Biochemist: The target is a DUF3617 domain-containing protein from Alteripontixanthobacter maritimus: MRYSYAVILAFALTLAACGSDPATPMDEEELLARADALVMPKAGLYNASTEMLEFDVAGLPPQQADRMKDMMSGMRGAPQSYCLTQADVEGGFKESLRRLNQKQGESCDFTAFETDGDDVDAAMSCSVPGGGTADIEMDGTVSAEQQDMVMTITTSSSMIPGGKMTMKMRTTAEYSGPCG

The starting design is a 72-residue minibinder: DKKEFRKILRIYFRQFLETGDSRPFQYFFRKWWEKRLKEAKNWLDRQINTALLYVRFALEFVYEYYLLEEEE

This is the structural model for those sequences.
């Protein structure tokens, strides 16, 4: 079992090393190439919605956390329409990724971005107030006429006496015709 | 504009915490949120901005909650 086990171990160590440091920002060229593999939503009018699935704040009594969750869930209101123009589609995701790195006070870095057909799994780390970070995991589907994403957000900040809060949200968007 | 937003937010936070009535707060947030999301240019931009907006809002809510608890 001399060379076979050593080869397997070395191969496993290589894979573990690649996966054991997920907080490292992705190389920009690799990120853009992976983002280009996404199915682009077609231009048109979309109906979108957001739903808060979970909300937990370290150190906050569960009853108060539930009150905040219910309040935040009510904030989505009626579905919102927005127009995705042909120019927006032709810009792809490249411009959005560049804007994230240039936003003042809310800089973000992608740490993972994987696609498999319509399936998307991504992770990013963003700066937030209170000297903190928000780690956002995105898991969902993106197709030409429908997008459905679950985002799990873990936030650390000095503004939170318990140090940490967790949110889980679902966003959807559905094509409903030409913009007008 | 951020300074006025925080002042208004605090008024509605206190109302919610004292009475349980979140309707004025939800209406204010929804209007402000709709305004901000019109600036998004594509689907990915909307997702990220939505996440960060909710994080920002929740941070302010939690911060005000603990300040009120400390003053009592």
């Amino acid at each position: 079992m001399r060379y076979s086990y050593a080869v397997i171990l070395a191969f496993a160590l290589t894979l573990a090393a690649c996966g054991s440091d997920p907080a490292t920002p992705m190389d920009e060229e690799e990120l853009l190439a992976r983002a280009d593999a996404l199915v682009m939503p077609k231009a048109g009018l979309y109906n979108a919605s957001t739903e808060m699935l979970e909300f937990d704040v370290a150190g906050l009594p569960p009853q108060q956390a539930d009150r905040m969750k219910d309040m935040m869930s009510g904030m989505r209101g009626a579905p919102q329409s927005y127009c995705l123009t042909q120019a927006d589609v032709e810009g792809g995701f490249k411009e959005s990724l560049r804007r994230l790195n240039q936003k003042q006070g809310e800089s973000c870095d992608f740490t993972a971005f994987e696609t498999d057909g319509d399936d998307v799994d991504a992770a990013m780390s963003c700066s937030v107030p209170g000297g903190g970070t928000a780690d956002i995991e995105m898991d969902g589907t993106v197709s030409a006429e429908q997008q459905d994403m679950v985002m799990t957000i873990t936030t650390s900040s000095s503004m939170i006496p318990g140090g940490k809060m967790t949110m889980k949200m679902r966003t959807t968007a559905e094509y409903s015709g030409p913009c007008g | 504009d951020k300074k006025e937003f925080r002042k208004i937010l605090r008024i509605y936070f206190r109302q919610f915490l004292e009475t349980g009535d979140s309707r004025p707060f939800q209406y204010f947030f929804r209007k402000w949120w709709e305004k901000r999301l019109k600036e998004a240019k594509n689907w990915l931009d909307r997702q990220i901005n939505t996440a960060l907006l909710y994080v920002r809002f929740a941070l302010e809510f939690v911060y005000e909650y603990y300040l009120l608890e400390e003053e009592e």

What does the site look like?

Structural biologist: All structures here are computed, and each outcome comes from comparing predicted interfaces, with nothing measured. The binder's third helix lies along a nonpolar, methionine-rich surface formed largely by target strands. Its first two helices meet target Met71, while target Arg99, Lys103 and Glu106 offer charged partners.

Biochemist: What happens in the first trial, with the binder replacements Arg56Gly and Glu60Met?

Structural biologist: Predicted binding is about the same. In the third helix, Arg56 gives up a salt bridge to target Glu106 and contact with target Pro129, while position 60 stops grazing target Met159. The starting sequence remains our working design, the one each trial builds on.

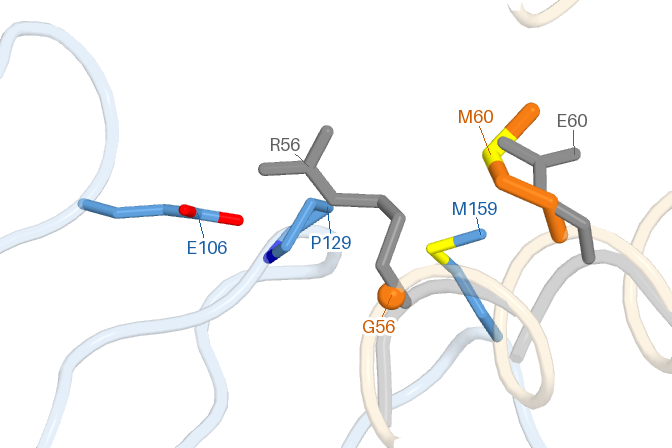
Arg56Gly and Glu60Met near target Glu106, Pro129 and Met159, with old side chains gray, new ones orange and target residues blue. Throughout, dashed lines are the polar contacts of just the one model drawn; the text goes by what most predictions agree on, which may be fewer bonds.

Biochemist: And Glu34Lys with Tyr63Ser?

Structural biologist: The pair comes out level in the prediction and is dropped. Glu34, in the second helix, only skims target Gln80, and lysine finds no lasting partner. In the third, Tyr63 rests against target Met159, which the small serine hardly reaches.

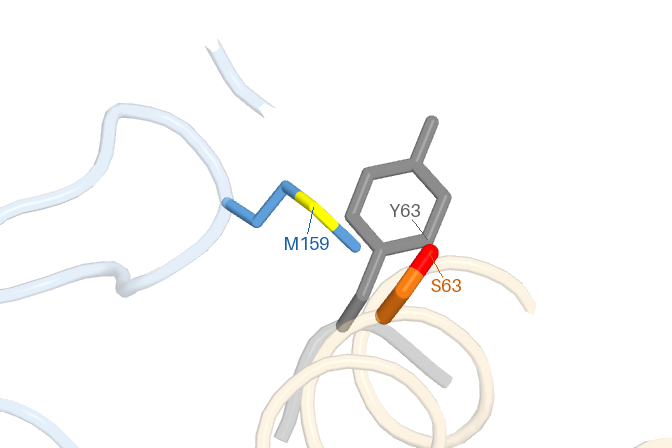
Tyr63Ser beside target Met159.

Biochemist: What does Arg30Lys do?

Structural biologist: It is expected to make little difference, so arginine stays. This second-helix residue only brushes target Met75 and Gly77; lysine keeps the charge but makes no steady contact.

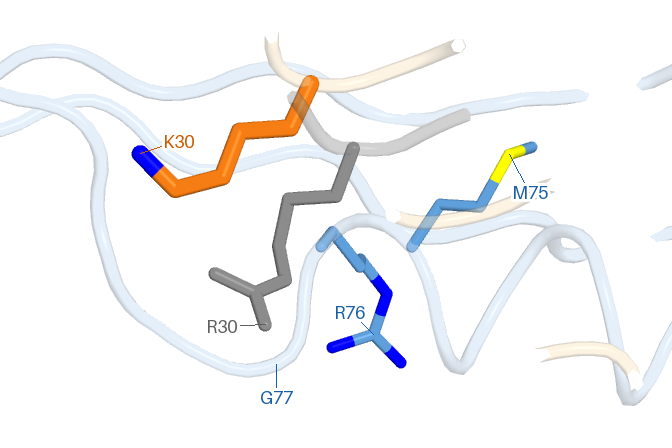
Arg30Lys with target Met75, Arg76 and Gly77.

Biochemist: How about Phe57Leu, in the third helix?

Structural biologist: It is predicted to bind about as well, and is set aside. Both side chains lie against target Met75, suggesting that this contact needs no aromatic ring.

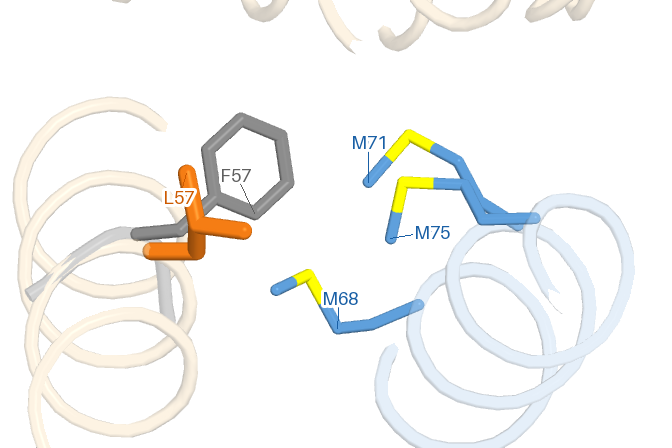
Phe57Leu with target Met68, Met71 and Met75.

Biochemist: And Phe57Ile?

Structural biologist: The prediction is again level, and phenylalanine stays. Isoleucine branches closer to the backbone yet still meets target Met75. The flexible methionine seems to accommodate several nonpolar shapes.

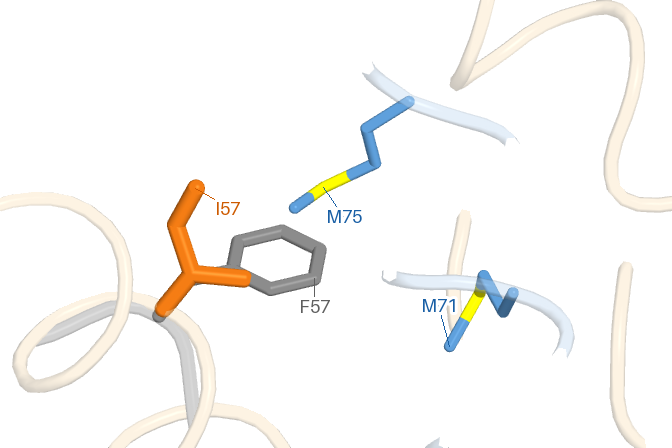
Phe57Ile beside target Met71 and Met75.

Biochemist: What about Gln47His, earlier in that helix?

Structural biologist: It is expected neither to help nor to hurt. Glutamine hydrogen-bonds to target Thr171. Histidine keeps that bond, adds one to target Gln147, and touches target Met149 and Thr172. Losses elsewhere, including binder Asn49's bond to target Lys103, may offset this. Glutamine stays.

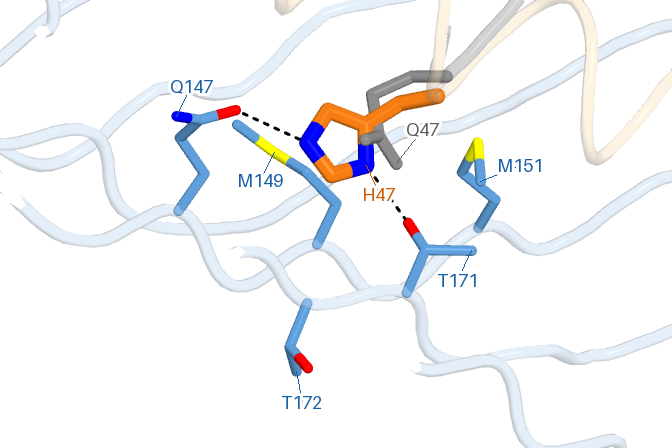
Gln47His among target Gln147, Met149, Met151, Thr171 and Thr172.

Biochemist: How do Trp43Phe and Arg56Gly fare together?

Structural biologist: They leave predicted binding essentially unchanged, and neither is kept. Trp43, at the start of the third helix, contacts target Phe93, Val142, Gln147 and Met149. The smaller ring retains the latter pair and reaches target Ala173. Glycine again removes the salt bridge to target Glu106, which looks dispensable.

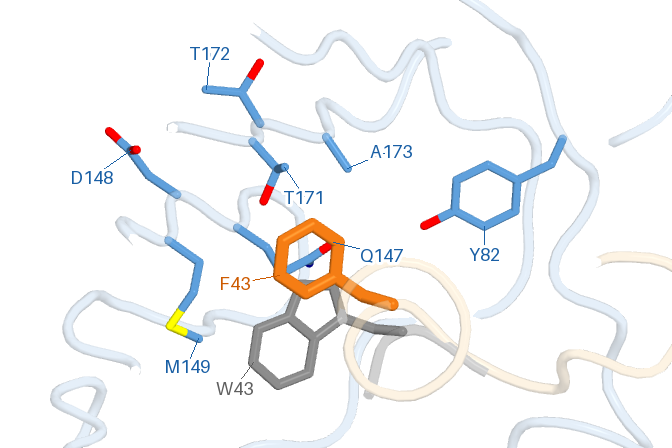
Trp43Phe with target residues including Gln147, Met149 and Ala173.

Biochemist: And Arg30Glu with Arg56Lys?

Structural biologist: The prediction is a tie, so the working design stands. Lysine preserves the positive charge and the bridge to target Glu106. Glutamate reverses the charge at position 30, but has no steady partner, and arginine had little contact to lose.

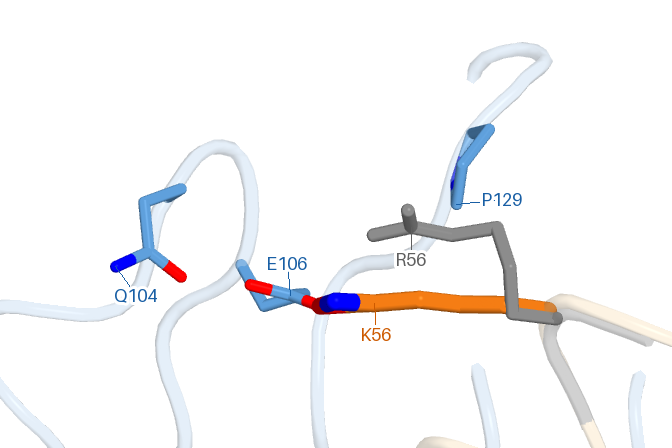
Arg56Lys near target Gln104, Glu106 and Pro129.

Biochemist: What if Arg30Val accompanies Arg56Lys?

Structural biologist: No real change is expected, and neither carries forward. Valine sits just within reach of the target's Arg76 to Ala78 loop, while lysine again pairs with target Glu106.

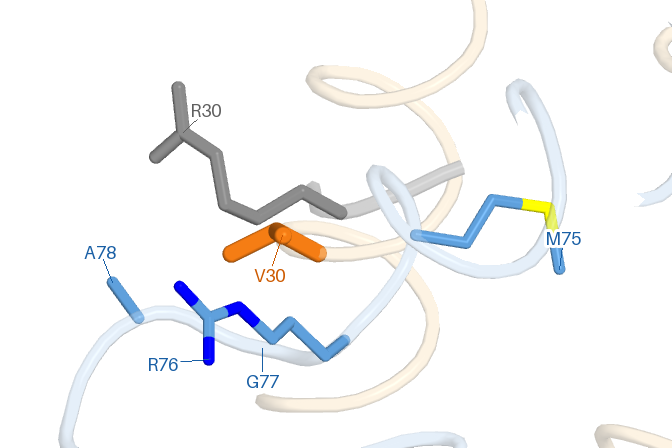
Arg30Val beside target Met75, Arg76, Gly77 and Ala78.

Biochemist: What comes of Trp43Pro?

Structural biologist: It is predicted to bind much like the working design, which keeps tryptophan. Proline retains target Gln147 but trades the other contacts for target Pro41 and Leu84. A helix's first turn often accepts proline, which may explain the tolerance.

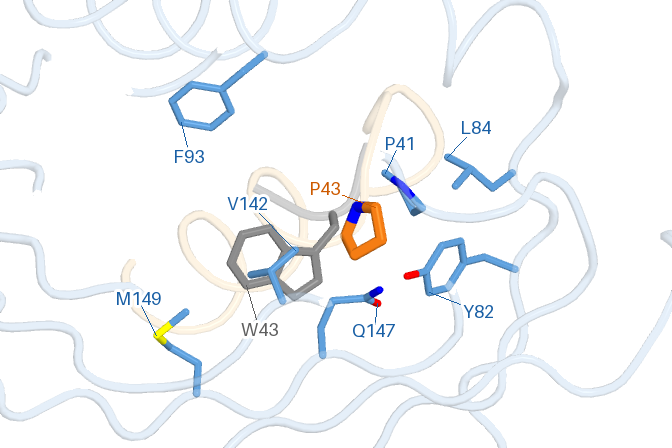
Trp43Pro with target residues including Pro41, Leu84, Phe93 and Gln147.

Biochemist: And Leu52Phe, farther along the third helix?

Structural biologist: It comes out even in the prediction and is not adopted. Leucine touches target Cys126, and the ring extends to target Cys108 too. There appears to be room for bulk, but no reward.

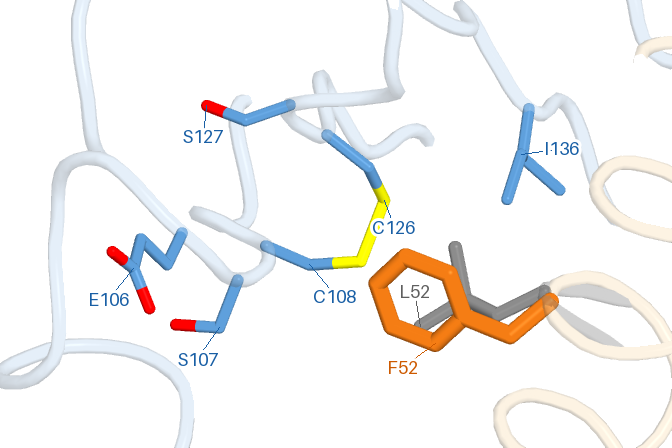
Leu52Phe with target residues including Cys108 and Cys126.

Biochemist: How about Asn49Asp with Glu60Asp?

Structural biologist: Expected binding hardly moves, so both are dropped. In the third helix, Asn49's hydrogen bond to target Lys103 gives way to salt bridges with target Arg99 and Lys103. The cost of drawing charges out of water may cancel their attraction. Position 60 still only grazes target Met159.

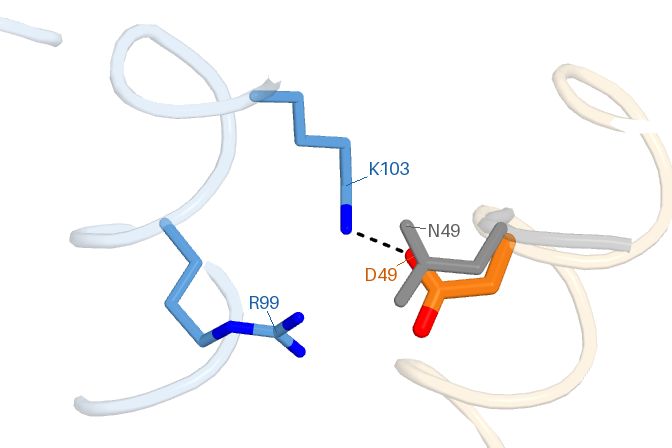
Asn49Asp with target Arg99 and Lys103.

Biochemist: What about Asp45Ala and Val62Leu, toward opposite ends of that helix?

Structural biologist: Together they are predicted to be neutral, and are not kept. Alanine loses the salt bridge to target Arg99. Leucine keeps valine's contacts with target Val57, Met68 and Ile160, adding target Leu60 and Pro161. A loss and a gain could be cancelling, or neither may matter much.

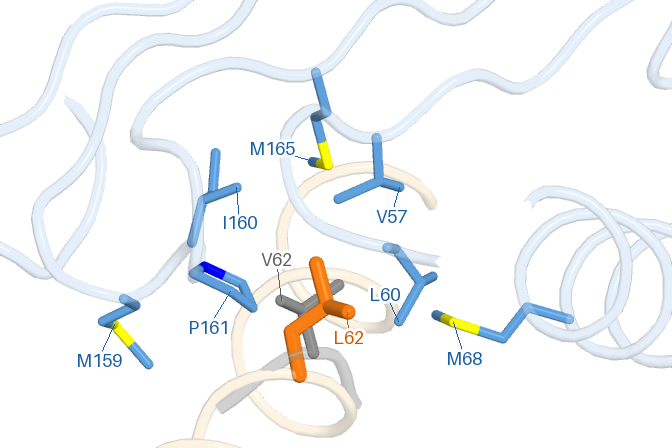
Val62Leu among target residues including Val57, Leu60, Met68, Ile160 and Pro161.

Biochemist: What does Leu59Tyr do?

Structural biologist: Predicted binding holds steady, and leucine stays. This third-helix leucine nestles among target Val128, Thr155, Met159, Ile160 and Met165, of which tyrosine keeps only Met159. The contacts don't explain why that costs so little.

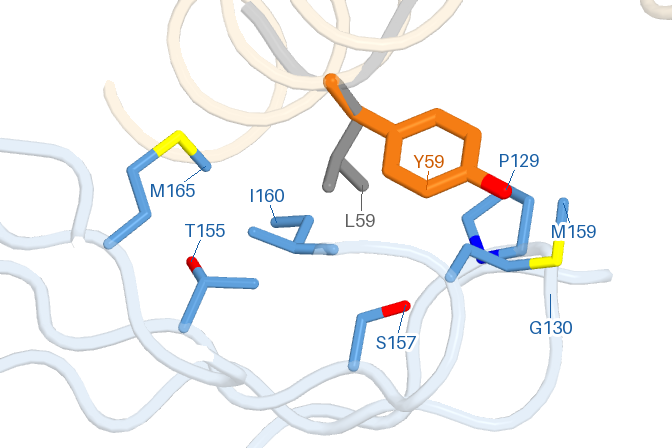
Leu59Tyr with target residues including Thr155, Met159, Ile160 and Met165.

Biochemist: And Asn49Gln with Glu60Asp?

Structural biologist: This is expected to be an equivalent binder, leaving the working design as it is. Glutamine loses the bond to target Lys103 and merely skims target Leu100, while Asp60 remains marginal to the interface. That bond seems unnecessary.

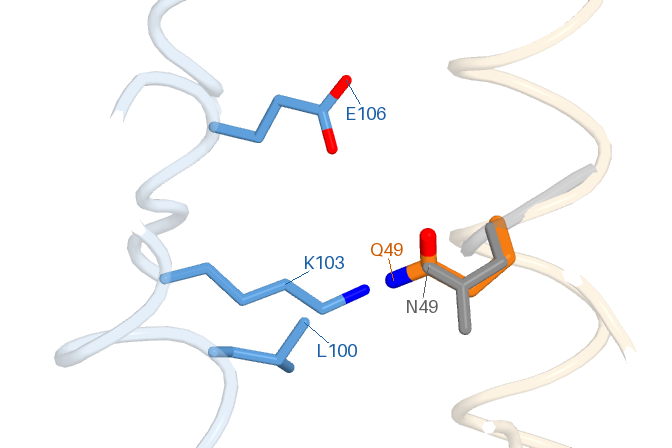
Asn49Gln near target Leu100, Lys103 and Glu106.

Biochemist: How does Asp45Glu fare?

Structural biologist: It is predicted to strengthen binding, and enters the working design. Glutamate keeps aspartate's salt bridge to target Arg99, adds a hydrogen bond to target Ser96, and lies against that serine and target Leu100. Since the alanine trial lost the bridge without a net penalty, the gain plausibly comes from the longer side chain's reach.

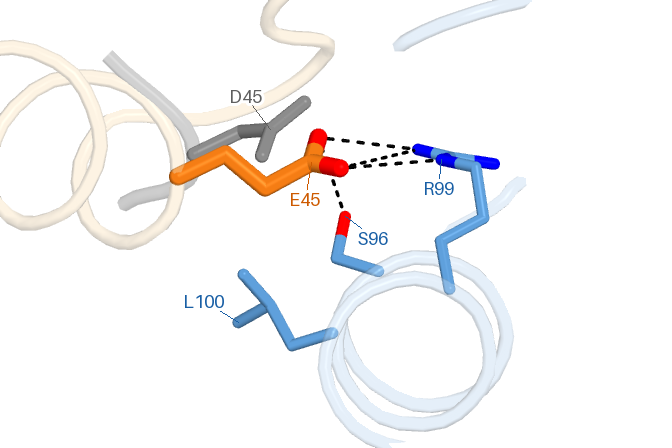
Asp45Glu with target Ser96, Arg99 and Leu100.

Biochemist: What about Val62Phe on that background?

Structural biologist: It is predicted to bind worse, so valine stays. The ring keeps valine's partners and adds target Leu60, Pro161 and Met165. However, binder Ala58 loses target Phe55, and binder Leu59 loses target Thr155 and Met159. Leucine was tolerated here alongside Asp45Ala, so perhaps the larger, rigid ring disturbs how the helix sits.

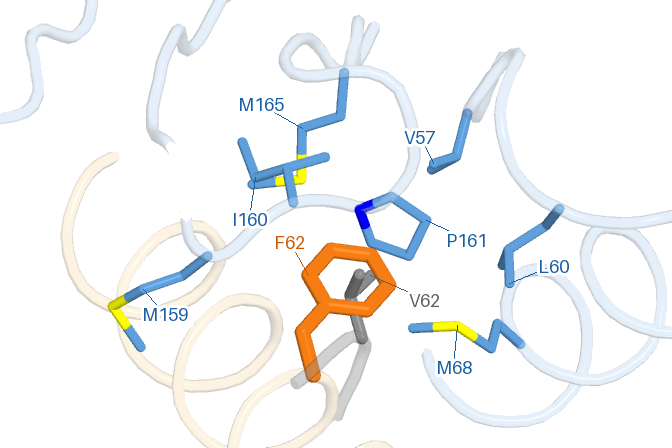
Val62Phe among target residues including Val57, Leu60, Ile160, Pro161 and Met165.

Biochemist: And Gln47Leu with Phe61Leu?

Structural biologist: The pair comes out ahead in the prediction, and both are kept. Leu47 gives up the hydrogen bond to target Thr171 but still touches it and target Met149, and now reaches target Met138 and Met151. A nonpolar side chain may suit these methionines better than glutamine or histidine does. Farther along the helix, Leu61 keeps target Met71 and exchanges target Met68 for Met72. Binder Tyr54 also gains a hydrogen bond to target Thr50. Neither replacement appears alone, so the credit can't be divided.

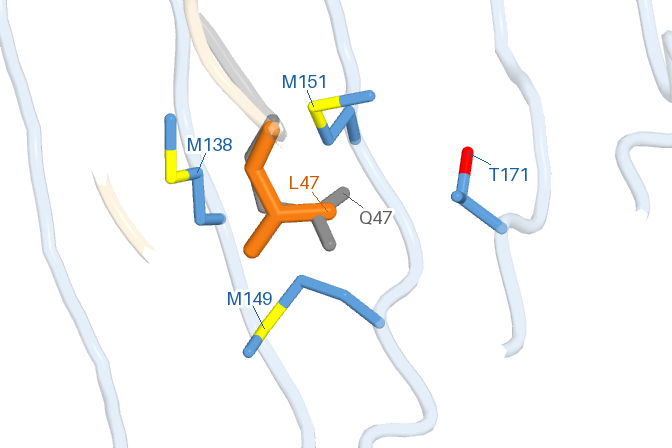
Gln47Leu among target Met138, Met149, Met151 and Thr171.

Biochemist: Which design is best overall?

Structural biologist: The one carrying Asp45Glu, Gln47Leu and Phe61Leu, which is expected to be a far stronger binder than the start: DKKEFRKILRIYFRQFLETGDSRPFQYFFRKWWEKRLKEAKNWLERLINTALLYVRFALELVYEYYLLEEEE

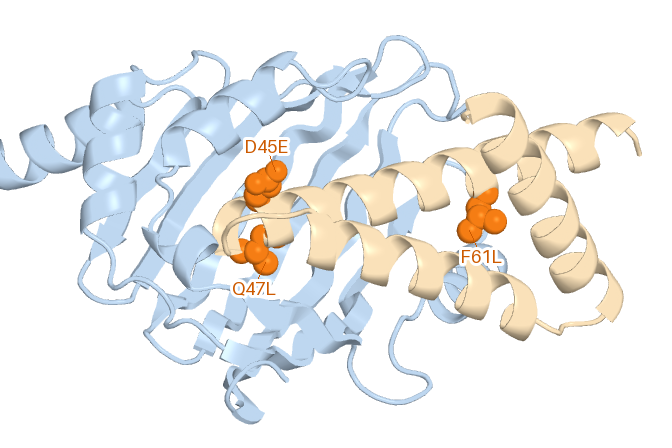
The final complex, with the target pale blue, the binder pale orange and the side chains from Asp45Glu, Gln47Leu and Phe61Leu as orange spheres.

Biochemist: So what does this target want from a binder?

Structural biologist: The predictions favor a long helix with a nonpolar face. Binder Trp43, Leu44, Ile48, Tyr54, Ala58 and Leu59 carry much of the contact, supported by aromatic residues of the other helices, though most of these positions go unvaried. Glutamate is favored at binder position 45, reaching target Ser96 and Arg99, as are leucines at 47 and 61, taken together, against the target's methionines.

Binder position 57 accepts several nonpolar shapes, while 30, 43, 49 and 56 tolerate varied side chains without predicted gain. At 62, the predictions favor keeping a modest aliphatic residue and avoiding phenylalanine. Extra bulk or extra salt bridges are not in themselves expected to help.